Side-chain changes in a minibinder for Enhancer of rudimentary homolog

The target, Enhancer of rudimentary homolog from the mojavensis species complex: MPHIIVLLQSTHHWASRTYLEYESIDDCMDALCRIFEGFMRLKNLYVDNKNYLLELFNFLDTLEDISCVVMQGDSNMYTPHNKLWIKEQLFLRLDRLDCDGMGY

The starting 80-residue minibinder: QEEAILAKLTPAEREIFRKLGRKLRLLGEAGWRLKRIANSSEFSAEEFEAAVSARAVMTEEEEKVAIKYLLLSFLVLSEQ

In silico complex, binder last:
């Protein structure tokens, strides 16, 4: 069973909805960063390290919808979380990686 | 719209995408079922499995192309 499931709709079109499964919150946050970076590469744009988190959050804000559900402990139950929660987890993940020196 | 997106894929990616048509529709329908359940409250792993049971299984390569298509559709619409 996946630990976290991202619920995503990229555009206003009904058919643009999908979901993504991950085995951990860290894997999920890393994958969201890779998706964002892939989008920037498609646009032929560079993301400055100073503005990385801001631009990542702007990307999330332009999606039609993004949320997730996370498995709660040993309960076998998924609890929903909104975009703000996702942004908080991204901040914490990137802060840890930067403190470990992987951001360079 | 689809033609503009396909023009931005490599020939190999377009071949994979042609095979994805029904899989992407099924994945989207499962995504909507999950969204409806999640809007209500927490739900069980069993409810998750039921919501996605009709989806087609995708390979890793198919998933990469599907994500790229999703990003390209977003990019094309944002340029309009």
């Amino acid at each position: 069973m996946p630990h976290i499931i991202v619920l995503l709709q990229s555009t206003h079109h009904w058919a643009s909805r999908t979901y993504l499964e991950y085995e951990s919150i860290d894997d999920c946050m890393d994958a969201l960063c890779r998706i964002f970076e892939g989008f920037m590469r498609l646009k032929n744009l560079y993301v400055d390290n100073k503005n990385y988190l801001l631009e990542l959050f702007n990307f999330l804000d332009t999606l039609e919808d993004i949320s997730c559900v996370v498995m709660q402990g040993d309960s076998n139950m998924y609890t929903p979380h909104n975009k703000l929660w996702i942004k908080e987890q991204l901040f914490l993940r990137l802060d840890r990686l930067d403190c470990d020196g992987m951001g360079y | 719209q689809e033609e503009a997106i396909l023009a931005k894929l490599t020939p190999a990616e377009r071949e994979i995408f042609r095979k994805l048509g029904r899989k992407l529709r099924l994945l989207g329908e499962a995504g909507w079922r999950l969204k409806r359940i999640a809007n209500s409250s927490e739900f069980s792993a069993e409810e998750f499995e039921a919501a996605v049971s009709a989806r087609a299984v995708m390979t890793e390569e198919e998933e990469k192309v599907a994500i790229k298509y999703l990003l390209l559709s977003f990019l094309v619409l944002s340029e309009q």

The site spans a target sheet bearing Leu7, Arg17, Tyr19, Glu21 and Tyr78, nearby loops, and a helical patch around Ile35, Phe39, Leu42 and Phe59. The binder's second and third helices and their connecting loop face the sheet, while its fourth helix meets the patch.

All structures and binding outcomes here come from computational prediction, not measurement. Each candidate carries one or more substitutions in the binder and is compared with the parent sequence, the best design up to that point.

Is predicted binding preserved, improved or reduced following Leu27Glu + Leu71Ile + Leu72Phe? Greatly reduced. In the parent sequence, Leu27 lies against target Thr18 and Tyr19, while Leu71 and Leu72 meet the helical patch. The candidate cannot be placed reliably on the target, and no single substitution can be blamed.

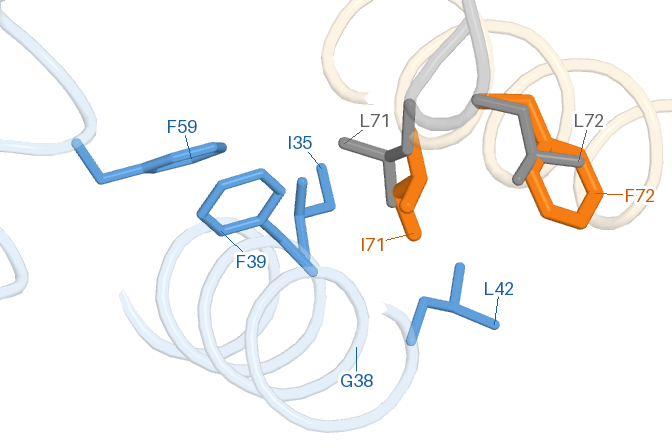
Leu71Ile + Leu72Phe near target Ile35, Phe39, Leu42 and Phe59, with old side chains gray, new ones orange and target residues blue. Throughout, dashed lines are the polar contacts of just the one model drawn; the description keeps to bonds found in a majority of the models.

What is the expected effect of Leu27Gln + Ala38Gly + Val52Leu? It is expected to diminish binding sharply. Gln27 adds hydrogen bonds to target Tyr19 but leaves Thr18, Leu52 still touches Tyr19, and position 38 remains peripheral. The third helix loses contact with target Met1 and Pro2, which may matter, though the three effects cannot be separated.

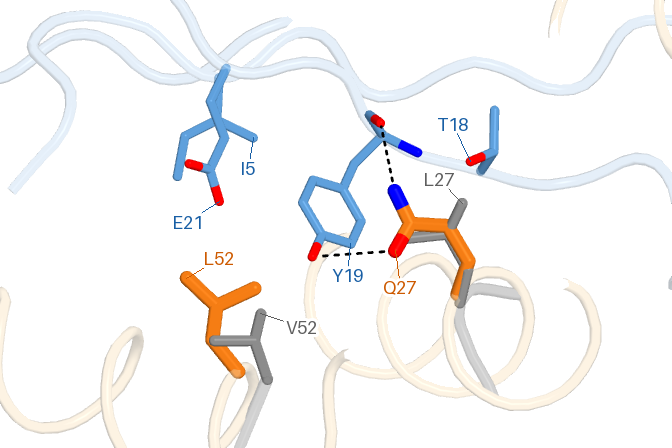
Leu27Gln + Val52Leu near target Ile5, Thr18, Tyr19 and Glu21.

Would you expect Phe48Tyr to help this binder engage the target? Yes, it should help. The ring keeps its place among target Met1, Pro2, Ile5, Glu21 and Tyr78, and the new hydroxyl hydrogen-bonds to Glu21. That bond plausibly outweighs the loss of binder Arg55's salt bridge to the same glutamate. This candidate becomes the parent sequence.

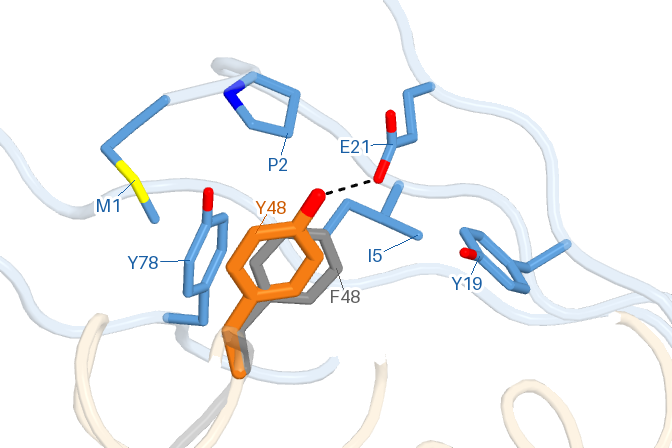
Phe48Tyr among target Met1, Pro2, Ile5, Glu21 and Tyr78.

Is the Ala30Gly variant predicted to be a stronger binder? No, it should bind about as well. Without its methyl group, position 30 only grazes target Tyr19, while binder Arg55 regains its salt bridge. The methyl seems dispensable, but the parent sequence stands.

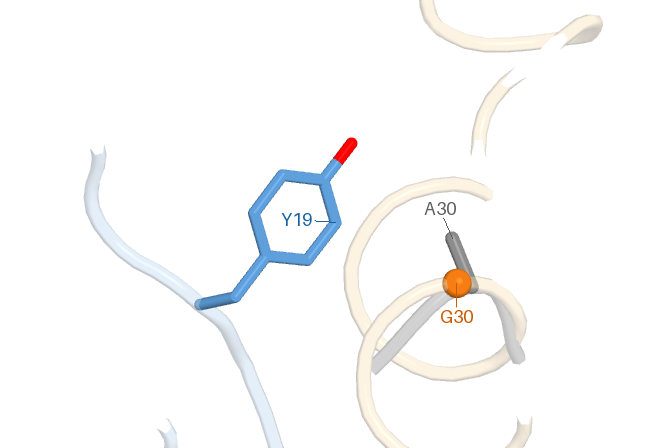
Ala30Gly beside target Tyr19.

Does Leu34Asn preserve, improve or reduce modelled binding? It reduces it greatly. Leu34 rests on target Leu7 and Tyr19, whereas the polar asparagine hardly reaches Leu7. The binder shifts, and its Trp32 comes away from target Trp14. The leucine probably seats the second helix on this hydrophobic part of the sheet.

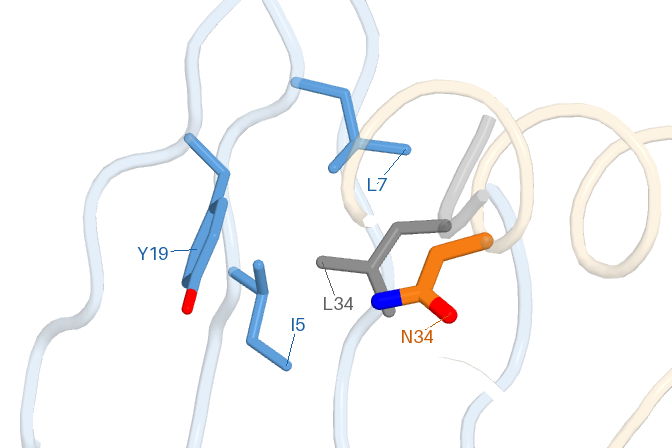
Leu34Asn near target Ile5, Leu7 and Tyr19.

What should Leu34Arg + Phe43Ala + Leu75Ile do to binding? They are expected to weaken it severely. The binder moves, with Arg34 lying against target Pro80 instead of Leu7 and Tyr19. Ala43 loses the phenylalanine's contacts with target Val69 and Tyr78, including a backbone hydrogen bond, and Ile75 retains only target Leu42. Any of these could contribute.

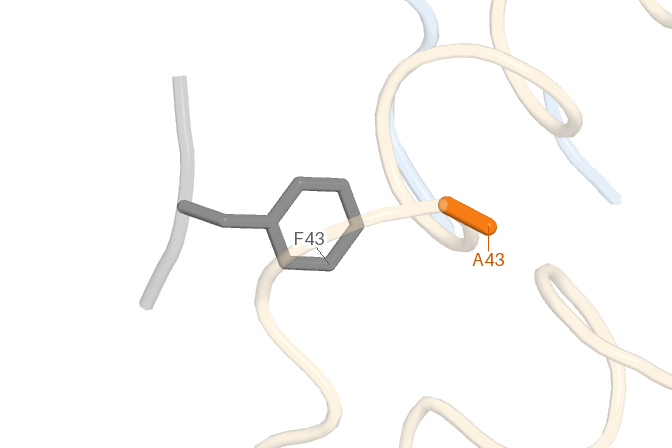
Phe43Ala, with the old binder laid onto the new pose and no target residue near enough to draw.

Would you expect Lys35Arg to help engagement? No, it should hinder it. Arginine keeps the salt bridge to target Asp65 and adds a hydrogen bond to Gln9, but brings its positive charge close to target Arg17. Binder Trp32 also loses target Gln9 and Trp14. Repulsion and crowding are likely reasons to prefer lysine.

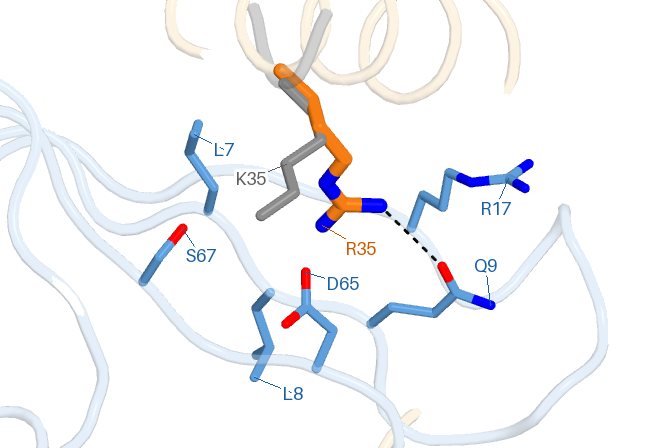
Lys35Arg near target Gln9, Arg17, Asp65 and Ser67.

Is Glu42Leu a stronger binder in the prediction? No, it is weaker. Both side chains touch target Thr79, and the contacts do not explain the decline. This loop position may simply suit a polar residue.

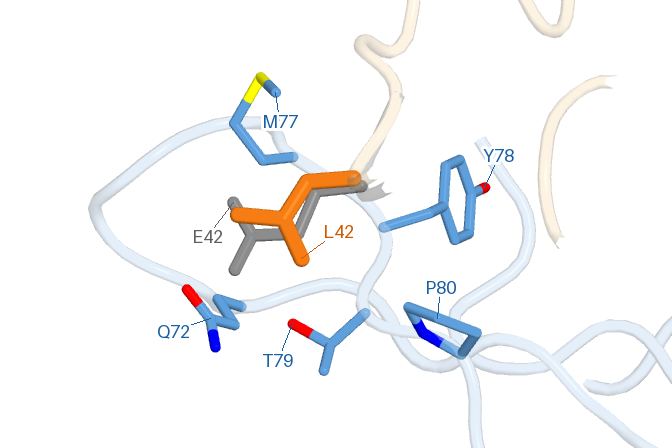
Glu42Leu near target Met77, Tyr78, Thr79 and Pro80.

Is computed binding preserved, improved or reduced following Leu71Ala? Greatly reduced. Leucine nestles among target Ile35, Phe39, Leu42 and Phe59, while alanine only brushes Phe39 and Leu42. Shortening the side chain presumably leaves this hydrophobic patch unfilled.

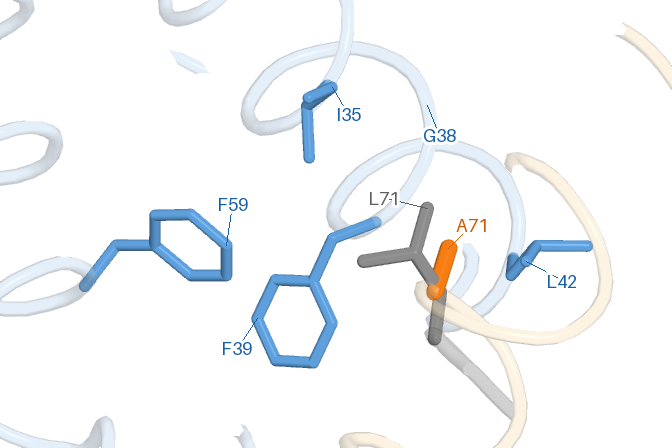
Leu71Ala facing target Ile35, Phe39, Leu42 and Phe59.

What effect is expected from Ala45Pro? Binding is expected to fall steeply. Ala45 forms a backbone hydrogen bond with target Asn76, and the proline candidate has no dependable bound position. Proline lacks an amide hydrogen and restricts the backbone, so it may break that bond or distort the third helix.

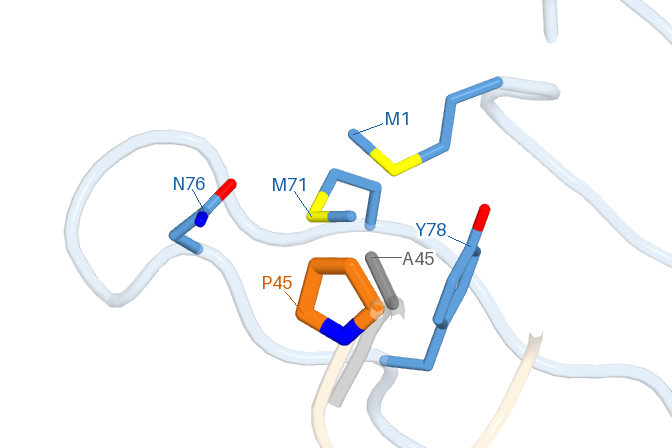
Ala45Pro near target Met1, Asn76 and Tyr78.

Would you expect Ser73Gly to help the binder engage? No, predicted engagement seems unaffected. Serine only skims target Ser10 and Thr11, and glycine skims Thr11, so little is given up. The parent sequence keeps serine.

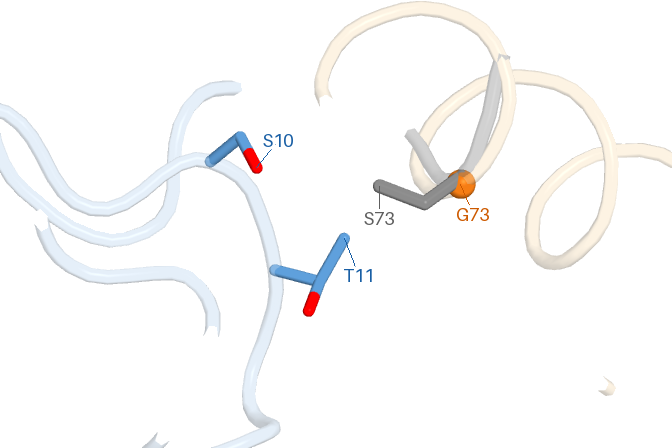
Ser73Gly beside target Ser10 and Thr11.

Is the Leu27Tyr variant modelled as a stronger binder? No, about the same, and it is not carried forward. Either side chain lies against target Tyr19, suggesting that there is room for a ring but no extra benefit from it.

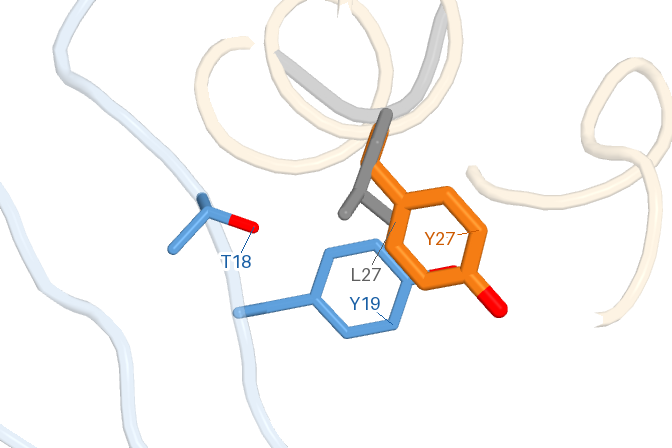
Leu27Tyr beside target Thr18 and Tyr19.

Is predicted binding preserved, improved or reduced by Lys35Phe + Leu71Met + Leu72Glu? Greatly reduced, with no trustworthy placement on the target. Phenylalanine cannot form Lys35's salt bridge to target Asp65, methionine reshapes the side chain filling the helical patch, and glutamate puts a charge where Leu72 touches target Leu42. Their separate costs are unknown.

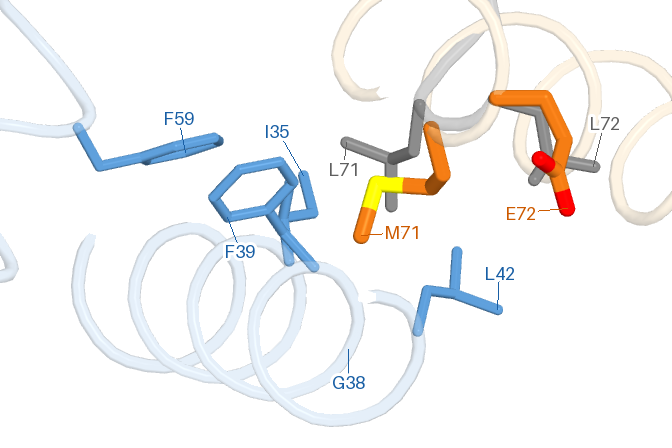
Leu71Met + Leu72Glu near target Ile35, Phe39, Leu42 and Phe59.

What is the expected effect of Phe74Leu? It is expected to enhance binding. Phenylalanine touches target Ser10, Thr11, Phe39, Phe59, Thr62 and Leu63, while leucine keeps only Phe39, so the contacts do not readily explain the gain. Binder Leu71 now reaches target Gly38, hinting that the smaller residue lets the helix settle differently. This candidate becomes the parent sequence.

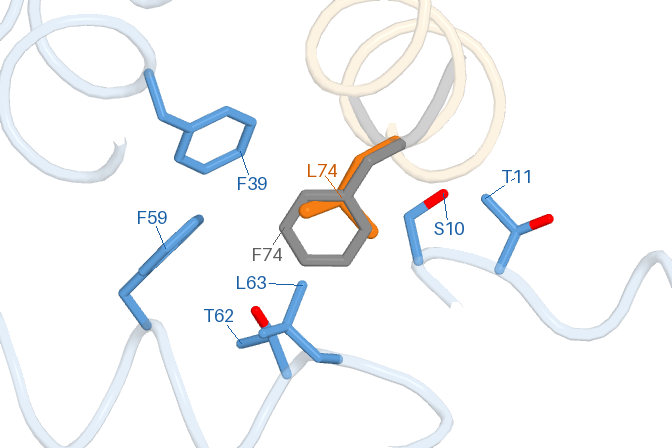
Phe74Leu among target Ser10, Thr11, Phe39, Phe59, Thr62 and Leu63.

Would you expect Leu34Phe + Ser44Asp + Tyr48Leu to help engagement? No, they should hinder it badly. The binder shifts, Phe34 keeps target Leu7 but loses Tyr19, and Asp44 makes no lasting contact. Leu48 touches target Val69 and Tyr78, giving up Met1, Pro2, Ile5 and the hydrogen bond to Glu21. Positions 34 and 48 are both suspects.

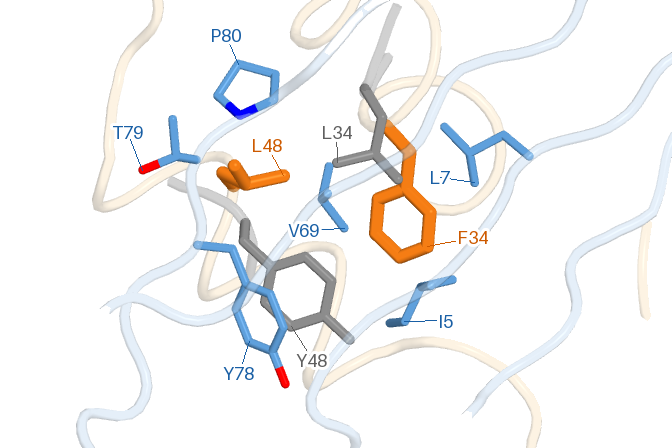
Tyr48Leu + Leu34Phe near target Ile5, Leu7, Val69 and Tyr78, with the old binder laid onto the new pose.

Is Leu27Phe + Gly28Asp + Tyr48Val predicted to bind more strongly? No, far more weakly. Phe27 adds contact with target Leu7 and Asp28 forms a salt bridge with target Arg17, but Val48 reaches only Tyr78 and the binder shifts. Losing the ring at 48 is again a plausible cause, though it is not tested alone.

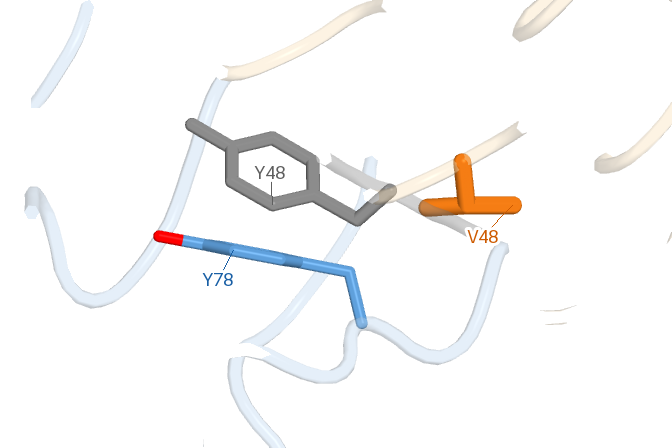
Tyr48Val beside target Tyr78, with the old binder laid onto the new pose.

Is modelled binding preserved, improved or reduced following Gly28Ala + Ile37Leu + Ser73Met? Improved. Gly28 hardly touches target Arg17, whereas Ala28 meets Trp14 and Ala15. Met73 trades the serine's hydrogen bond to target Ser10 in this parent sequence for contact with His13 and Ser16. Position 37 stays off the interface. Broader coverage of this target loop may explain the gain, but the credit is shared, and all three substitutions enter the parent sequence.

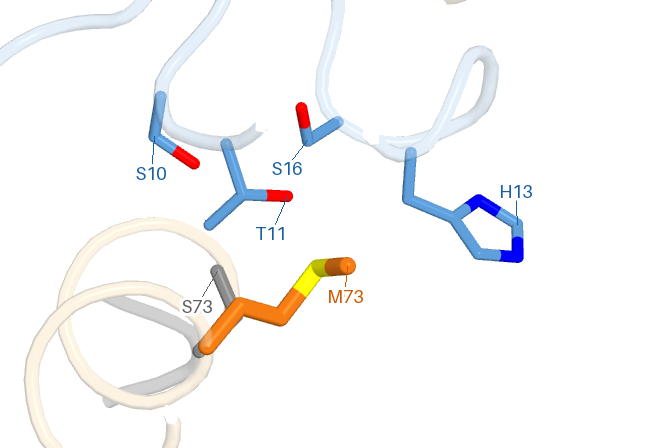
Ser73Met near target Ser10, Thr11, His13 and Ser16.

What is Glu46Ala expected to do to binding? It should have essentially no effect. Alanine gives up the glutamate's hydrogen bond to target Asn76, which apparently contributes little. The parent sequence is retained.

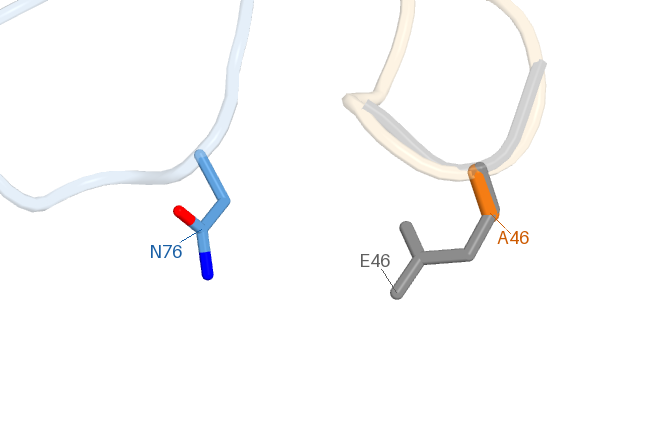
Glu46Ala beside target Asn76.

The best design overall carries Gly28Ala + Ile37Leu + Phe48Tyr + Ser73Met + Phe74Leu. It is predicted to bind far better than the starting design, with a confidently modelled interface.

Its sequence: QEEAILAKLTPAEREIFRKLGRKLRLLAEAGWRLKRLANSSEFSAEEYEAAVSARAVMTEEEEKVAIKYLLLMLLVLSEQ

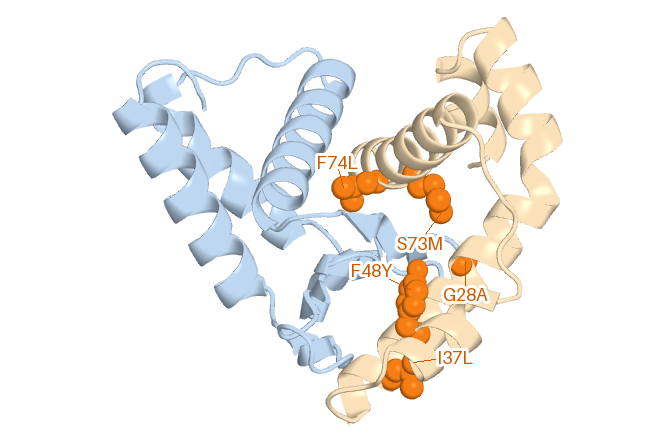
The final complex, with the target pale blue, the binder pale orange and side chains that differ from the start as orange spheres.

The predictions favor a binder that covers both of this target's hydrophobic surfaces, with Leu34 on target Leu7 and Tyr19 and Leu71 in the helical patch. Position 48 does best as tyrosine, combining ring contacts with a hydrogen bond to target Glu21. Lys35 suits target Asp65, and leucine is preferred to phenylalanine at 74. Binder Trp32 against target Trp14 and Phe43 against target Tyr78 persist in every improved design, though neither is changed alone. Ala28 and Met73 are favored as part of a group, while positions 27, 30 and 46 tolerate some change.

The predictions argue against a small polar residue at 34, a truncated side chain at 71, arginine at 35, leucine at 42 and proline at 45. Candidates lacking a ring at 48 also fare poorly, although they carry other substitutions too.